The binder covers a mostly helical surface of bacterial 2-amino-4-hydroxy-6-hydroxymethyldihydropteridine pyrophosphokinase, where exposed leucines lie among charged and polar side chains and loops line the edges. The binder is a 67-residue minibinder with three helices. All structures and outcomes described here are computed, and none has been measured experimentally.

Target sequence: MSHHPVFLALGSNIGDRENNLRTALCKLSEKKVFSPQVVSSLYETEAQYVTDQPAFLNMVLRGSTELEPLQLLTECKLTEQEMGRNFGEKRYGPRIIDIDILFYDEMMIKDKKLTIPHPGIAARRFVLEPLAEIAAEFIHPQLRLRISDLLVRCQNGGMVVKIKSTHSWISN

Starting binder: MRRLTEEQRRVRFRNLARAYARALGGSDRLTRRDLRLLAAASPEIRREIYAAGRRLYERQRREAAAR

Predicted starting complex, target first:
């Protein structure tokens, strides 16, 4: 009736990455944008090459929202903007947090600015690992495969390593 | 920081509701300015803007379908 199951993916590769993820989760909850129910561990993409930028920390959330898809997207963008303001406010400046909508109920939406399910899920190991941790049996509504099956099939990306359990990083 | 008059708040609300309705229809995106103005509003006011924009969008769709 008023609660829609959703999955969100969060990522950060600038500054205190763990704290950025924790802050974003708190902001979404405090603004009643999203009611978290299950929070994944923290995962890091293990770099095989030296790069000029830090590795990403990634995690996935399962929960519910009362917002319609475009409202949820808008509030996620507002949270990203608010957090980016702390490190720069130019449109080209660094972004310390990325928030993606992975699934919204069992809906399929294909819009220039909003695609649900998120089109990158099946190709992104850094999404599939945390997603499989908390929802291995969830069936992708378009692909009709379980998340665990998608993870097994995924050939893209480097190694993704769980570096902190949920309890360890949420409690800090 | 400059306070808005009641009339200025009403105009802003209507403009954001229209922008949101256009975004629902896929004809336009919410601009960076739209997002800044939305961020300045309380979460409760944003919910009212979304609802007003939804109602406007649905009315426009019904009127277009009738013609």
């Amino acid at each position: 009736m008023s609660h829609h199951p959703v999955f969100l993916a969060l990522g950060s590769n600038i500054g205190d990455r763990e704290n950025n993820l924790r802050t974003a989760l708190c902001k979404l909850s405090e603004k009643k944008v999203f009611s978290p129910q299950v929070v994944s561990s923290l995962y890091e993409t293990e770099a095989q090459y030296v790069t000029d930028q830090p590795a990403f920390l990634n995690m996935v959330l399962r929960g519910s929202t009362e917002l319609e898809p475009l409202q949820l997207l808008t509030e996620c963008k507002l949270t990203e903007q608010e957090m980016g303001r702390n490190f720069g406010e130019k449109r080209y400046g660094p972004r310390i947090i990325d928030i993606d909508i992975l699934f919204y109920d069992e809906m399929m939406i294909k819009d220039k600015k909003l695609t649900i399910p998120h089109p990158g899920i099946a190709a992104r190991r850094f999404v599939l690992e945390p997603l499989a941790e908390i929802a291995a049996e969830f069936i992708h509504p378009q692909l009709r495969l379980r998340i665990s099956d998608l993870l097994v099939r995924c050939q893209n990306g480097g190694m993704v390593v769980k570096i902190k359990s949920t309890h360890s990083w949420i409690s800090n | 920081m400059r306070r808005l008059t009641e009339e200025q708040r009403r105009v802003r609300f209507r403009n954001l509701a229209r922008a949101y309705a256009r975004a629902l229809g896929g004809s336009d995106r919410l601009t960076r300015r739209d997002l800044r103005l939305l961020a300045a509003a309380s979460p409760e006011i944003r919910r009212e803007i979304y609802a007003a924009g939804r109602r406007l969008y649905e009315r426009q769709r019904r009127e277009a379908a009738a013609r």

Each step makes several mutations in the incumbent, the best design so far, and is compared with it. Mutated residues always belong to the binder, and the partners named for them belong to the target.

## Step 1: positions 24 and 43

The mutations are L24→S and P43→V. L24, in helix 1, rests against target L70, while P43, in helix 3, has no consistent partner. The variant ranks lower, and the starting design remains the incumbent. S24 only grazes L70, as V43 does target K31. Serine probably leaves L70 less well covered, although the mutations are not tested separately.

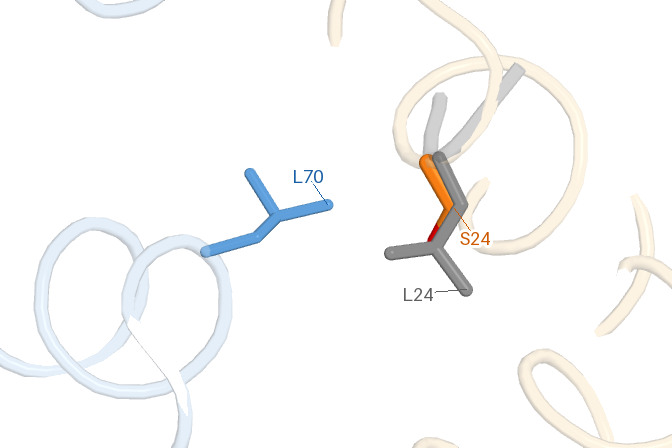
L24→S beside target L70, with the old side chain in gray, the new one in orange and target residues in blue. The close-ups each come from a single predicted structure, whose polar contacts are dashed; the text goes by what most predictions agree on, which may be fewer bonds.

## Step 2: positions 28, 29, 35 and 47

D28→K and R29→W alter loop residues that brush target K113, with R29 also near K112. L35→Y replaces a helix 2 contact with target L78, and R47→M replaces a helix 3 residue that lies against L67 and hydrogen-bonds to the K32 backbone.

The ranking is essentially unchanged, and the incumbent stays. K28 has no regular partner, but W29 meets target L70, L73 and K113, Y35 covers T74, K77 and L78, and M47 touches L67 and E75. The added packing may be offset by losing the hydrogen bond and the contact of binder L30 with target T74.

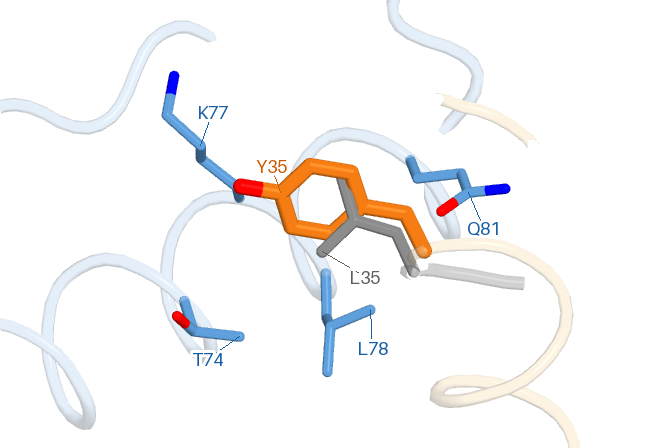
L35→Y with target T74, K77, L78 and Q81.

## Step 3: positions 23 and 50

A23→Q changes a helix 1 residue with a backbone hydrogen bond to target K113. Y50→Q replaces a helix 3 ring that lies across target Q71, T74 and E75 and hydrogen-bonds to E75. The pair is predicted to impair binding severely and is dropped. No reliable pose emerges, so new contacts cannot be assigned. Glutamine can hydrogen-bond, but may be a poor substitute for the ring's broad face.

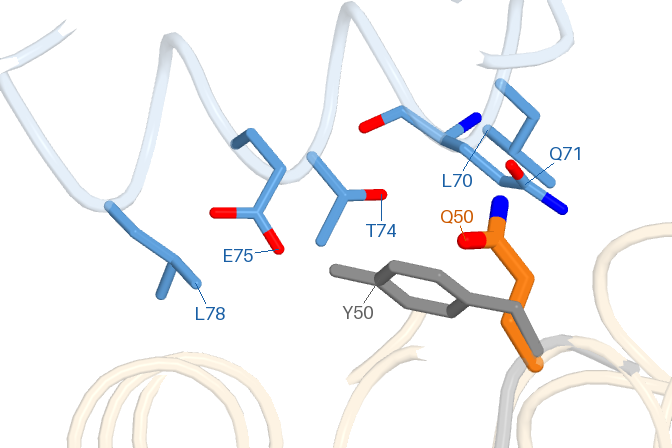
Y50→Q, laid onto the earlier pose, with target Q71, T74 and E75.

## Step 4: positions 23 and 30

A23→W enlarges the residue beside target K113, and L30→S shortens a loop residue resting on target T74. The variant ranks far lower and is set aside. Its placement is uncertain; crowding by tryptophan and lost nonpolar cover over T74 are both plausible causes.

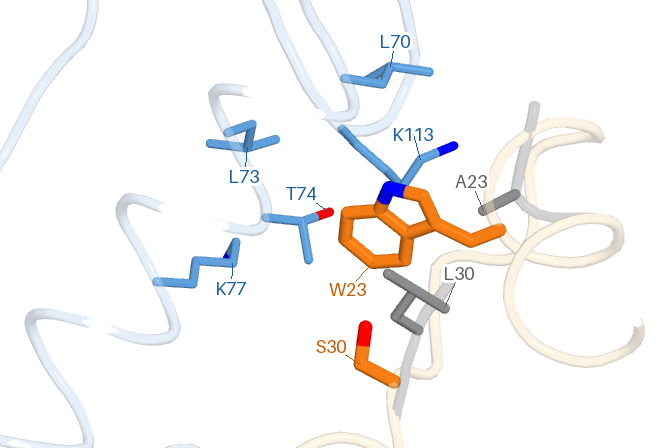
A23→W and L30→S near target L70, T74 and K113.

## Step 5: positions 20, 23 and 35

Y20→F removes a helix 1 hydroxyl from a residue that contacts target L70 and hydrogen-bonds to the Q71 backbone. It comes with A23→G beside K113 and L35→V over L78. Together they are computed to be strongly unfavorable, and none is kept. The model settles on no clear arrangement. Glycine may loosen helix 1, and valine may fall short of L78.

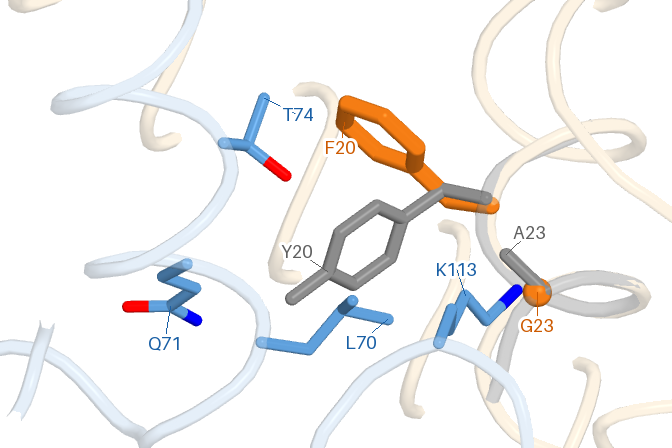
Y20→F and A23→G, laid onto the earlier pose, with target L70, Q71 and K113.

## Step 6: positions 35 and 50

L35→V shortens the side chain on target L78, while Y50→R replaces the ring over Q71, T74 and E75. The modelled interface deteriorates sharply, leaving the incumbent in place. Arginine could in principle pair with E75, but no dependable pose appears. Weakened packing at both positions is a possible explanation.

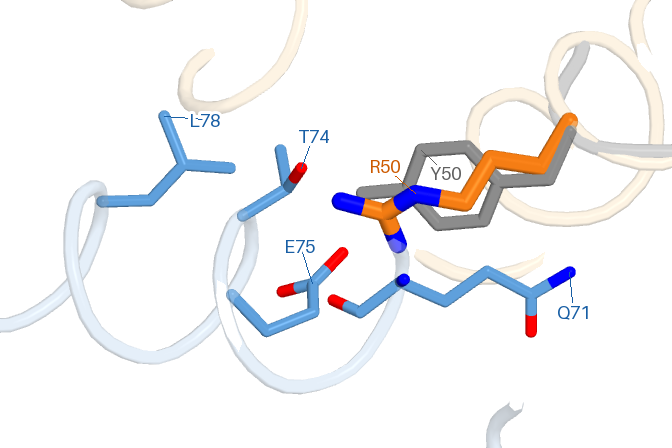
Y50→R, laid onto the earlier pose, with target Q71, T74, E75 and L78.

## Step 7: positions 32 and 50

R32→E reverses the charge of a helix 2 residue that contacts target R91 and hydrogen-bonds to its backbone. Y50→R again replaces the ring beside E75. This combination is predicted to destabilize the complex greatly and is discarded. Its pose is unresolved, and the mutation shared with step 6 casts suspicion on Y50→R without isolating it.

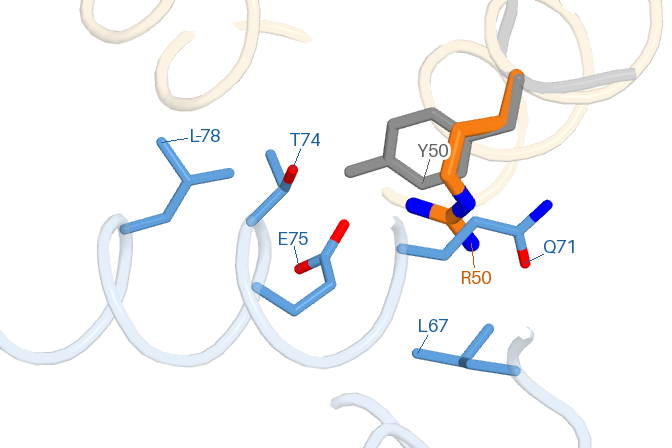
Y50→R, laid onto the earlier pose, among target L67, Q71, T74 and E75.

## Step 8: positions 20, 23, 50 and 54

Y20→F and A23→F alter the helix 1 contacts with target L70, Q71 and K113. In helix 3, Y50→D replaces the partner of E75, and R54→A removes a salt bridge to E68. The set ranks far below the incumbent and is not retained. With no credible pose, one can only infer that an added acid and a lost base suit these target glutamates poorly.

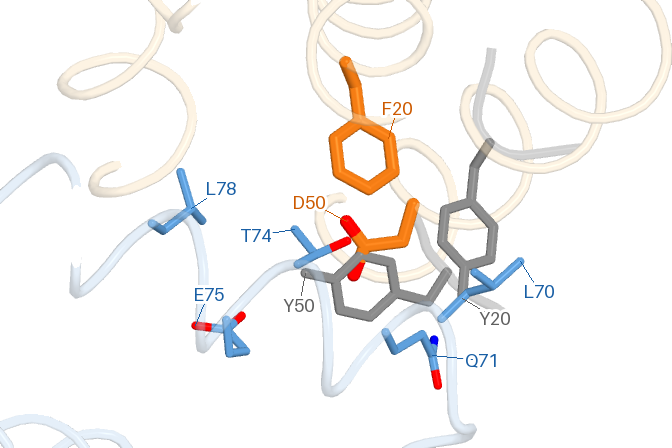
Y50→D and Y20→F with target L70, Q71, T74 and E75.

## Step 9: positions 23, 35, 46 and 50

A23→E, L35→V and Y50→R change the residues at target K113, L78 and E75, respectively. R46→E reverses a helix 3 charge that forms a salt bridge with E75, on a side chain that also touches L78 and lies near the like-charged K31. Binding is predicted to be heavily impaired, so the incumbent stands. The binder cannot be placed with confidence. Any relief near K31 may be outweighed by repulsion from E75 or by the other mutations.

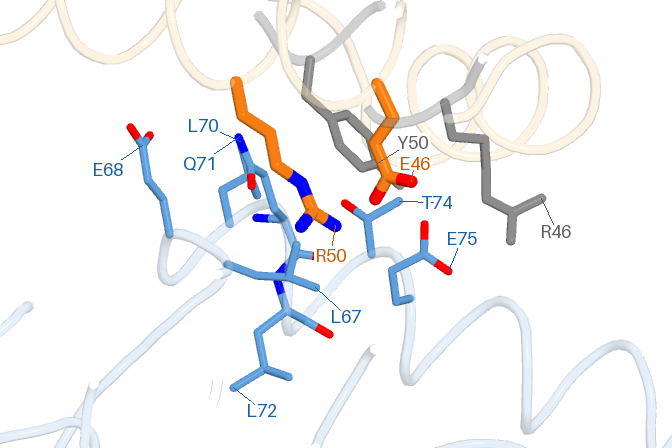
Y50→R and R46→E, laid onto the earlier pose, near target Q71, T74 and E75.

## Step 10: positions 20 and 29

Y20→F alters the ring that contacts target L70 and hydrogen-bonds to Q71, and R29→D reverses a loop charge that skims K112 and K113. The modelled interface improves, and this variant becomes the incumbent.

F20 lies against L70 and Q71, D29 rests on K113, and binder R47 gains a hydrogen bond to the target K31 backbone. An acid probably suits the neighboring lysines better than arginine does. The tyrosine hydroxyl appears dispensable, which suggests that the accompanying mutations account for steps 5 and 8.

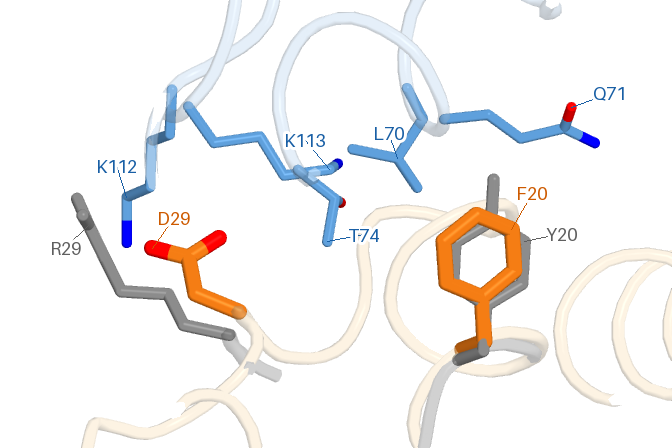
Y20→F and R29→D with target L70, Q71, K112 and K113.

## Step 11: positions 20 and 35

F20→K replaces the ring on target L70 and Q71, and L35→Q replaces the leucine on L78. The result is computed to be highly unfavorable and is rejected. No convincing pose is found, perhaps because both target leucines lose nonpolar partners at once.

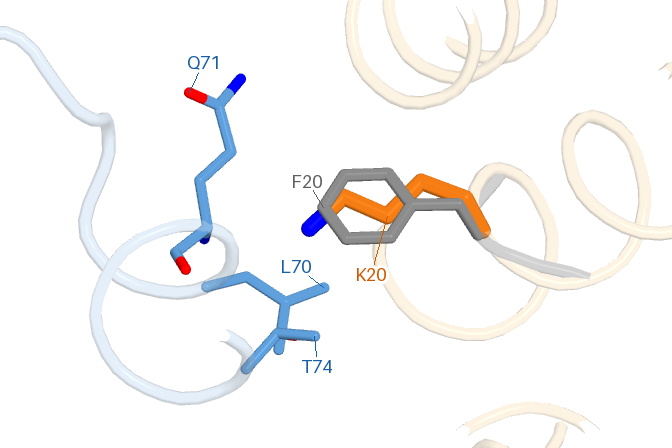
F20→K, laid onto the earlier pose, with target L70, Q71 and T74.

## Step 12: positions 15, 32 and 39

N15→D in helix 1 and R32→D change residues that have no persistent partner in the incumbent. A39→L enlarges a helix 2 residue just within reach of target L78 and Q81. The mutations are predicted to stabilize the complex, and all three are carried forward.

L39 sits against L78 and E82, whereas D32 only brushes Q81 and D15 has no regular contact. Fuller burial of L78 is the likeliest reason, though the added negative charge may contribute.

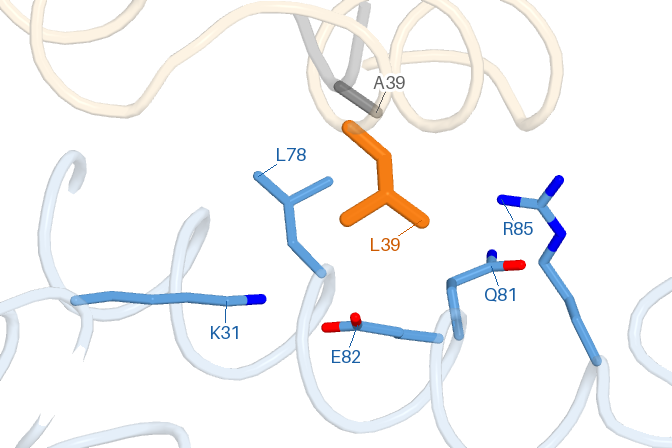
A39→L with target L78, Q81, E82 and R85.

## Step 13: positions 23, 32 and 50

A23→E alters the residue bonded to target K113, D32→T a marginal contact with Q81, and Y50→N the ring over Q71, T74 and E75. The variant falls far down the ranking and is dropped. Its docking is indeterminate, but asparagine is probably too small to cover the tyrosine's site.

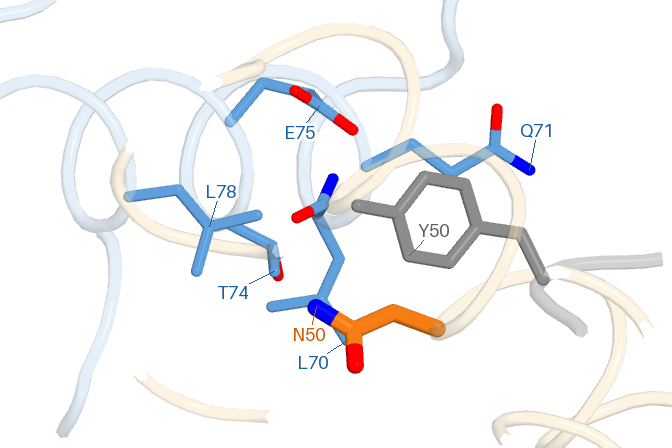
Y50→N, laid onto the earlier pose, with target Q71, T74 and E75.

## Step 14: positions 20, 38, 46 and 50

F20→Y restores the hydroxyl near target L70 and Q71, and L38→V shortens a helix 2 contact with L78. R46→E and Y50→R replace the residues bonded to E75. A large destabilization of the complex is predicted, and the incumbent is unchanged. There is no trustworthy pose. Since the starting design accommodates Y20, the other mutations are the likelier causes.

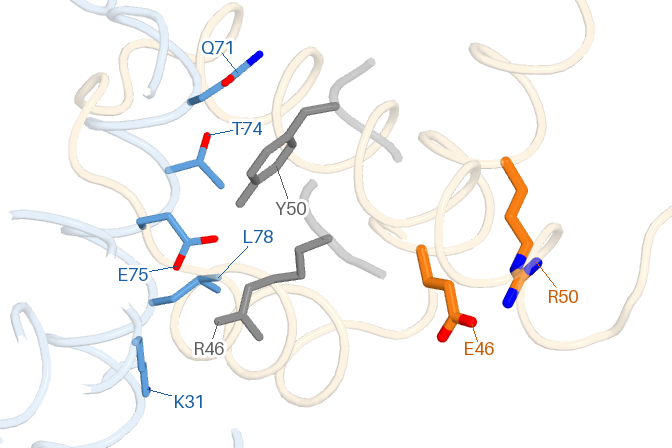
Y50→R and R46→E, laid onto the earlier pose, with target K31, E75 and L78.

## Step 15: positions 23, 26, 35 and 50

A23→G and G26→K change the residue bonded to target K113 and a loop residue that grazes it. L35→K puts a charge at the contact with L78 and Q81, and Y50→F removes the hydroxyl beside E75. The modelled interface deteriorates badly, and nothing is kept. Without a well-defined pose, repulsion from K113, a charge against L78 and the lost E75 hydrogen bond all remain possible causes.

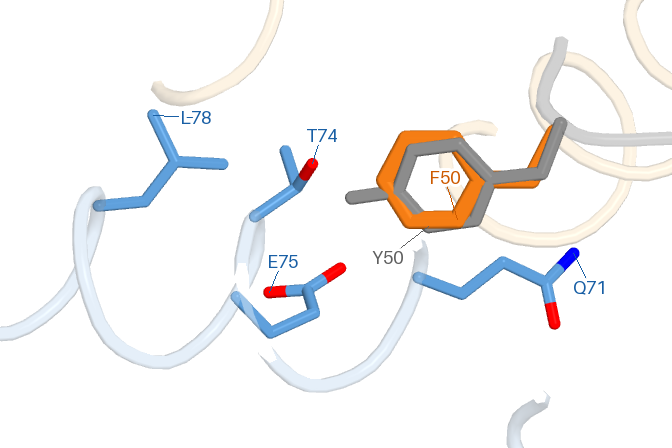
Y50→F with target Q71, T74, E75 and L78.

## Step 16: positions 23, 38 and 54

The mutations are A23→R beside target K113, L38→F on L78, and R54→K at the salt bridge with E68. They are computed to be very unfavorable and are discarded. The binder's position is again uncertain. R23 may repel K113, F38 may crowd L78, and K54 may not reproduce the arginine's geometry.

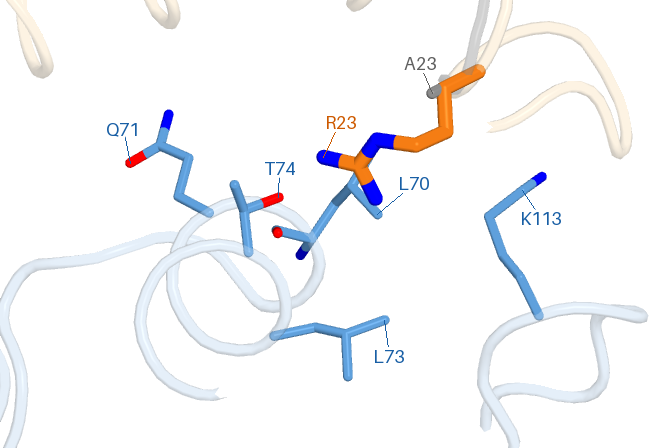
A23→R, laid onto the earlier pose, near target L70, T74 and K113.

## Step 17: positions 23, 28, 41 and 66

A23→L enlarges the residue whose backbone bonds to target K113. D28→E and A41→F, in loops, and A66→R, in helix 3, change residues without consistent partners. The set is predicted to improve binding and becomes the incumbent.

L23 lies against L70 and K113, with the backbone hydrogen bond no longer evident. E28 just reaches K113, while F41 and R66 have no regular contact. Leucine plausibly supplies nonpolar cover without the bulk of the aromatics tried here, but its contribution is not isolated.

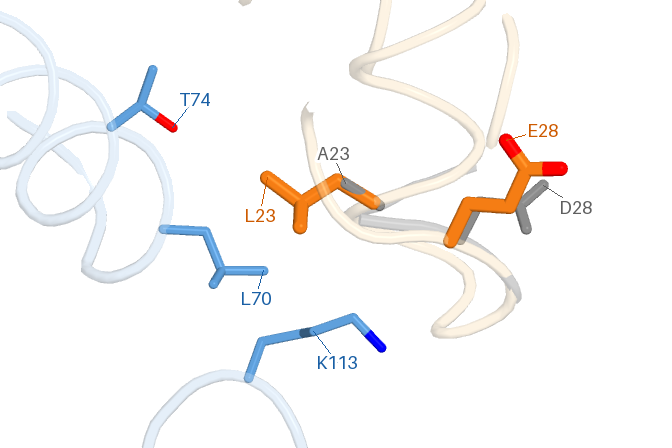
A23→L and D28→E with target L70, T74 and K113.

## Step 18: positions 39 and 54

L39→M replaces the leucine on target L78 and E82, and R54→F replaces the salt-bridge partner of E68. The variant ranks much lower and is not adopted. M39 contacts Q81 and E82 but leaves L78, and F54 finds no lasting partner. A new backbone hydrogen bond between binder R36 and target Q81 apparently fails to make up for those losses.

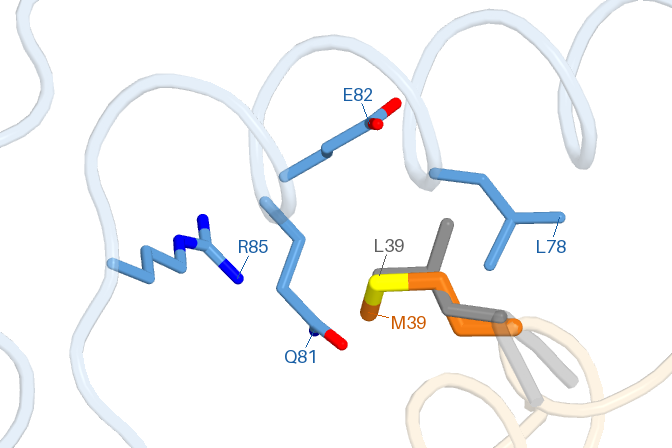
L39→M with target L78, Q81, E82 and R85.

## Step 19: positions 24, 35, 36 and 50

L24→E replaces a contact with target L70, and L35→A one with K77, L78 and Q81. R36→Y changes a helix 2 residue that skims Q81, and Y50→F removes the hydroxyl beside E75. Predicted binding is greatly impaired, and the incumbent holds.

E24 scarcely reaches L70, A35 only grazes L78 and Q81, and Y36 remains marginal. F50 keeps the ring's packing but loses the hydrogen bond. That loss and thinner cover over both target leucines probably combine.

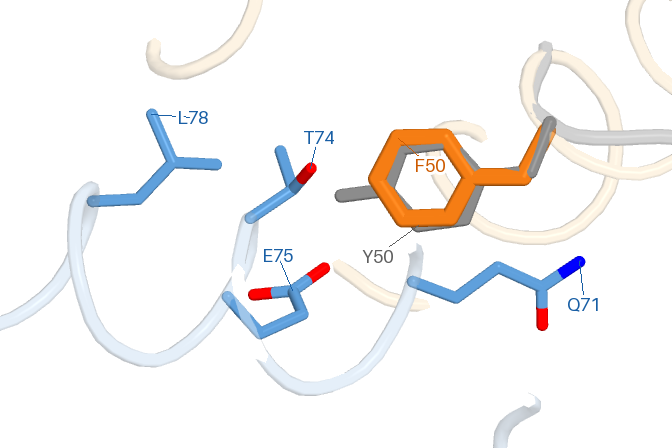
Y50→F over target Q71, T74, E75 and L78.

## The final design

The best design is the incumbent from step 17, which ranks far higher than the start and has a confidently predicted interface. It carries Y20→F and R29→D from step 10; N15→D, R32→D and A39→L from step 12; and A23→L, D28→E, A41→F and A66→R from step 17.

Final binder: MRRLTEEQRRVRFRDLARAFARLLGGSEDLTDRDLRLLLAFSPEIRREIYAAGRRLYERQRREAARR

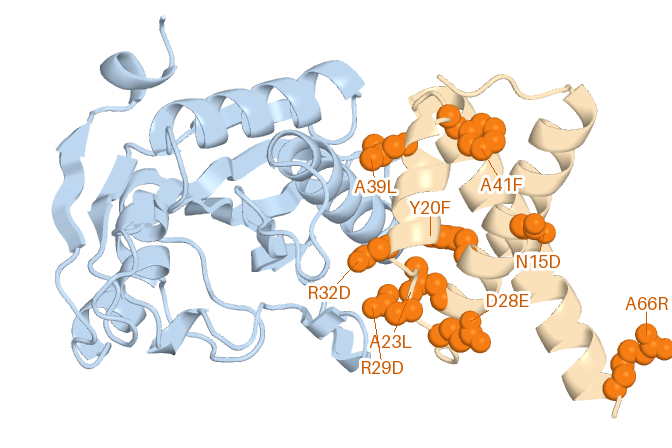
The final complex, with the target in pale blue, the binder in pale orange and side chains that differ from the start as orange spheres.

Because every step combines mutations, preferences at single positions are inferences. The predictions favor nonpolar cover over two target leucines: binder F20, L23 and L24 around L70, and binder L35, L38 and L39 around L78, with binder L30 on target T74 between them. Tyrosine also appears tolerated at binder positions 20 and 35.

On helix 3, the predictions favor Y50, whose ring spans target Q71, T74 and E75 and whose hydroxyl can bond to E75; every variant that replaces it ranks far lower. They also favor keeping binder R46 and R54 paired with target E75 and E68, and binder R47 bonded to the target K32 backbone. Near target K113, an acidic loop residue such as binder D29 appears suitable.

The changes to avoid, on these predictions, are replacing Y50, giving up either salt bridge, and putting shorter, polar or charged side chains in place of those that cover target L70 and L78.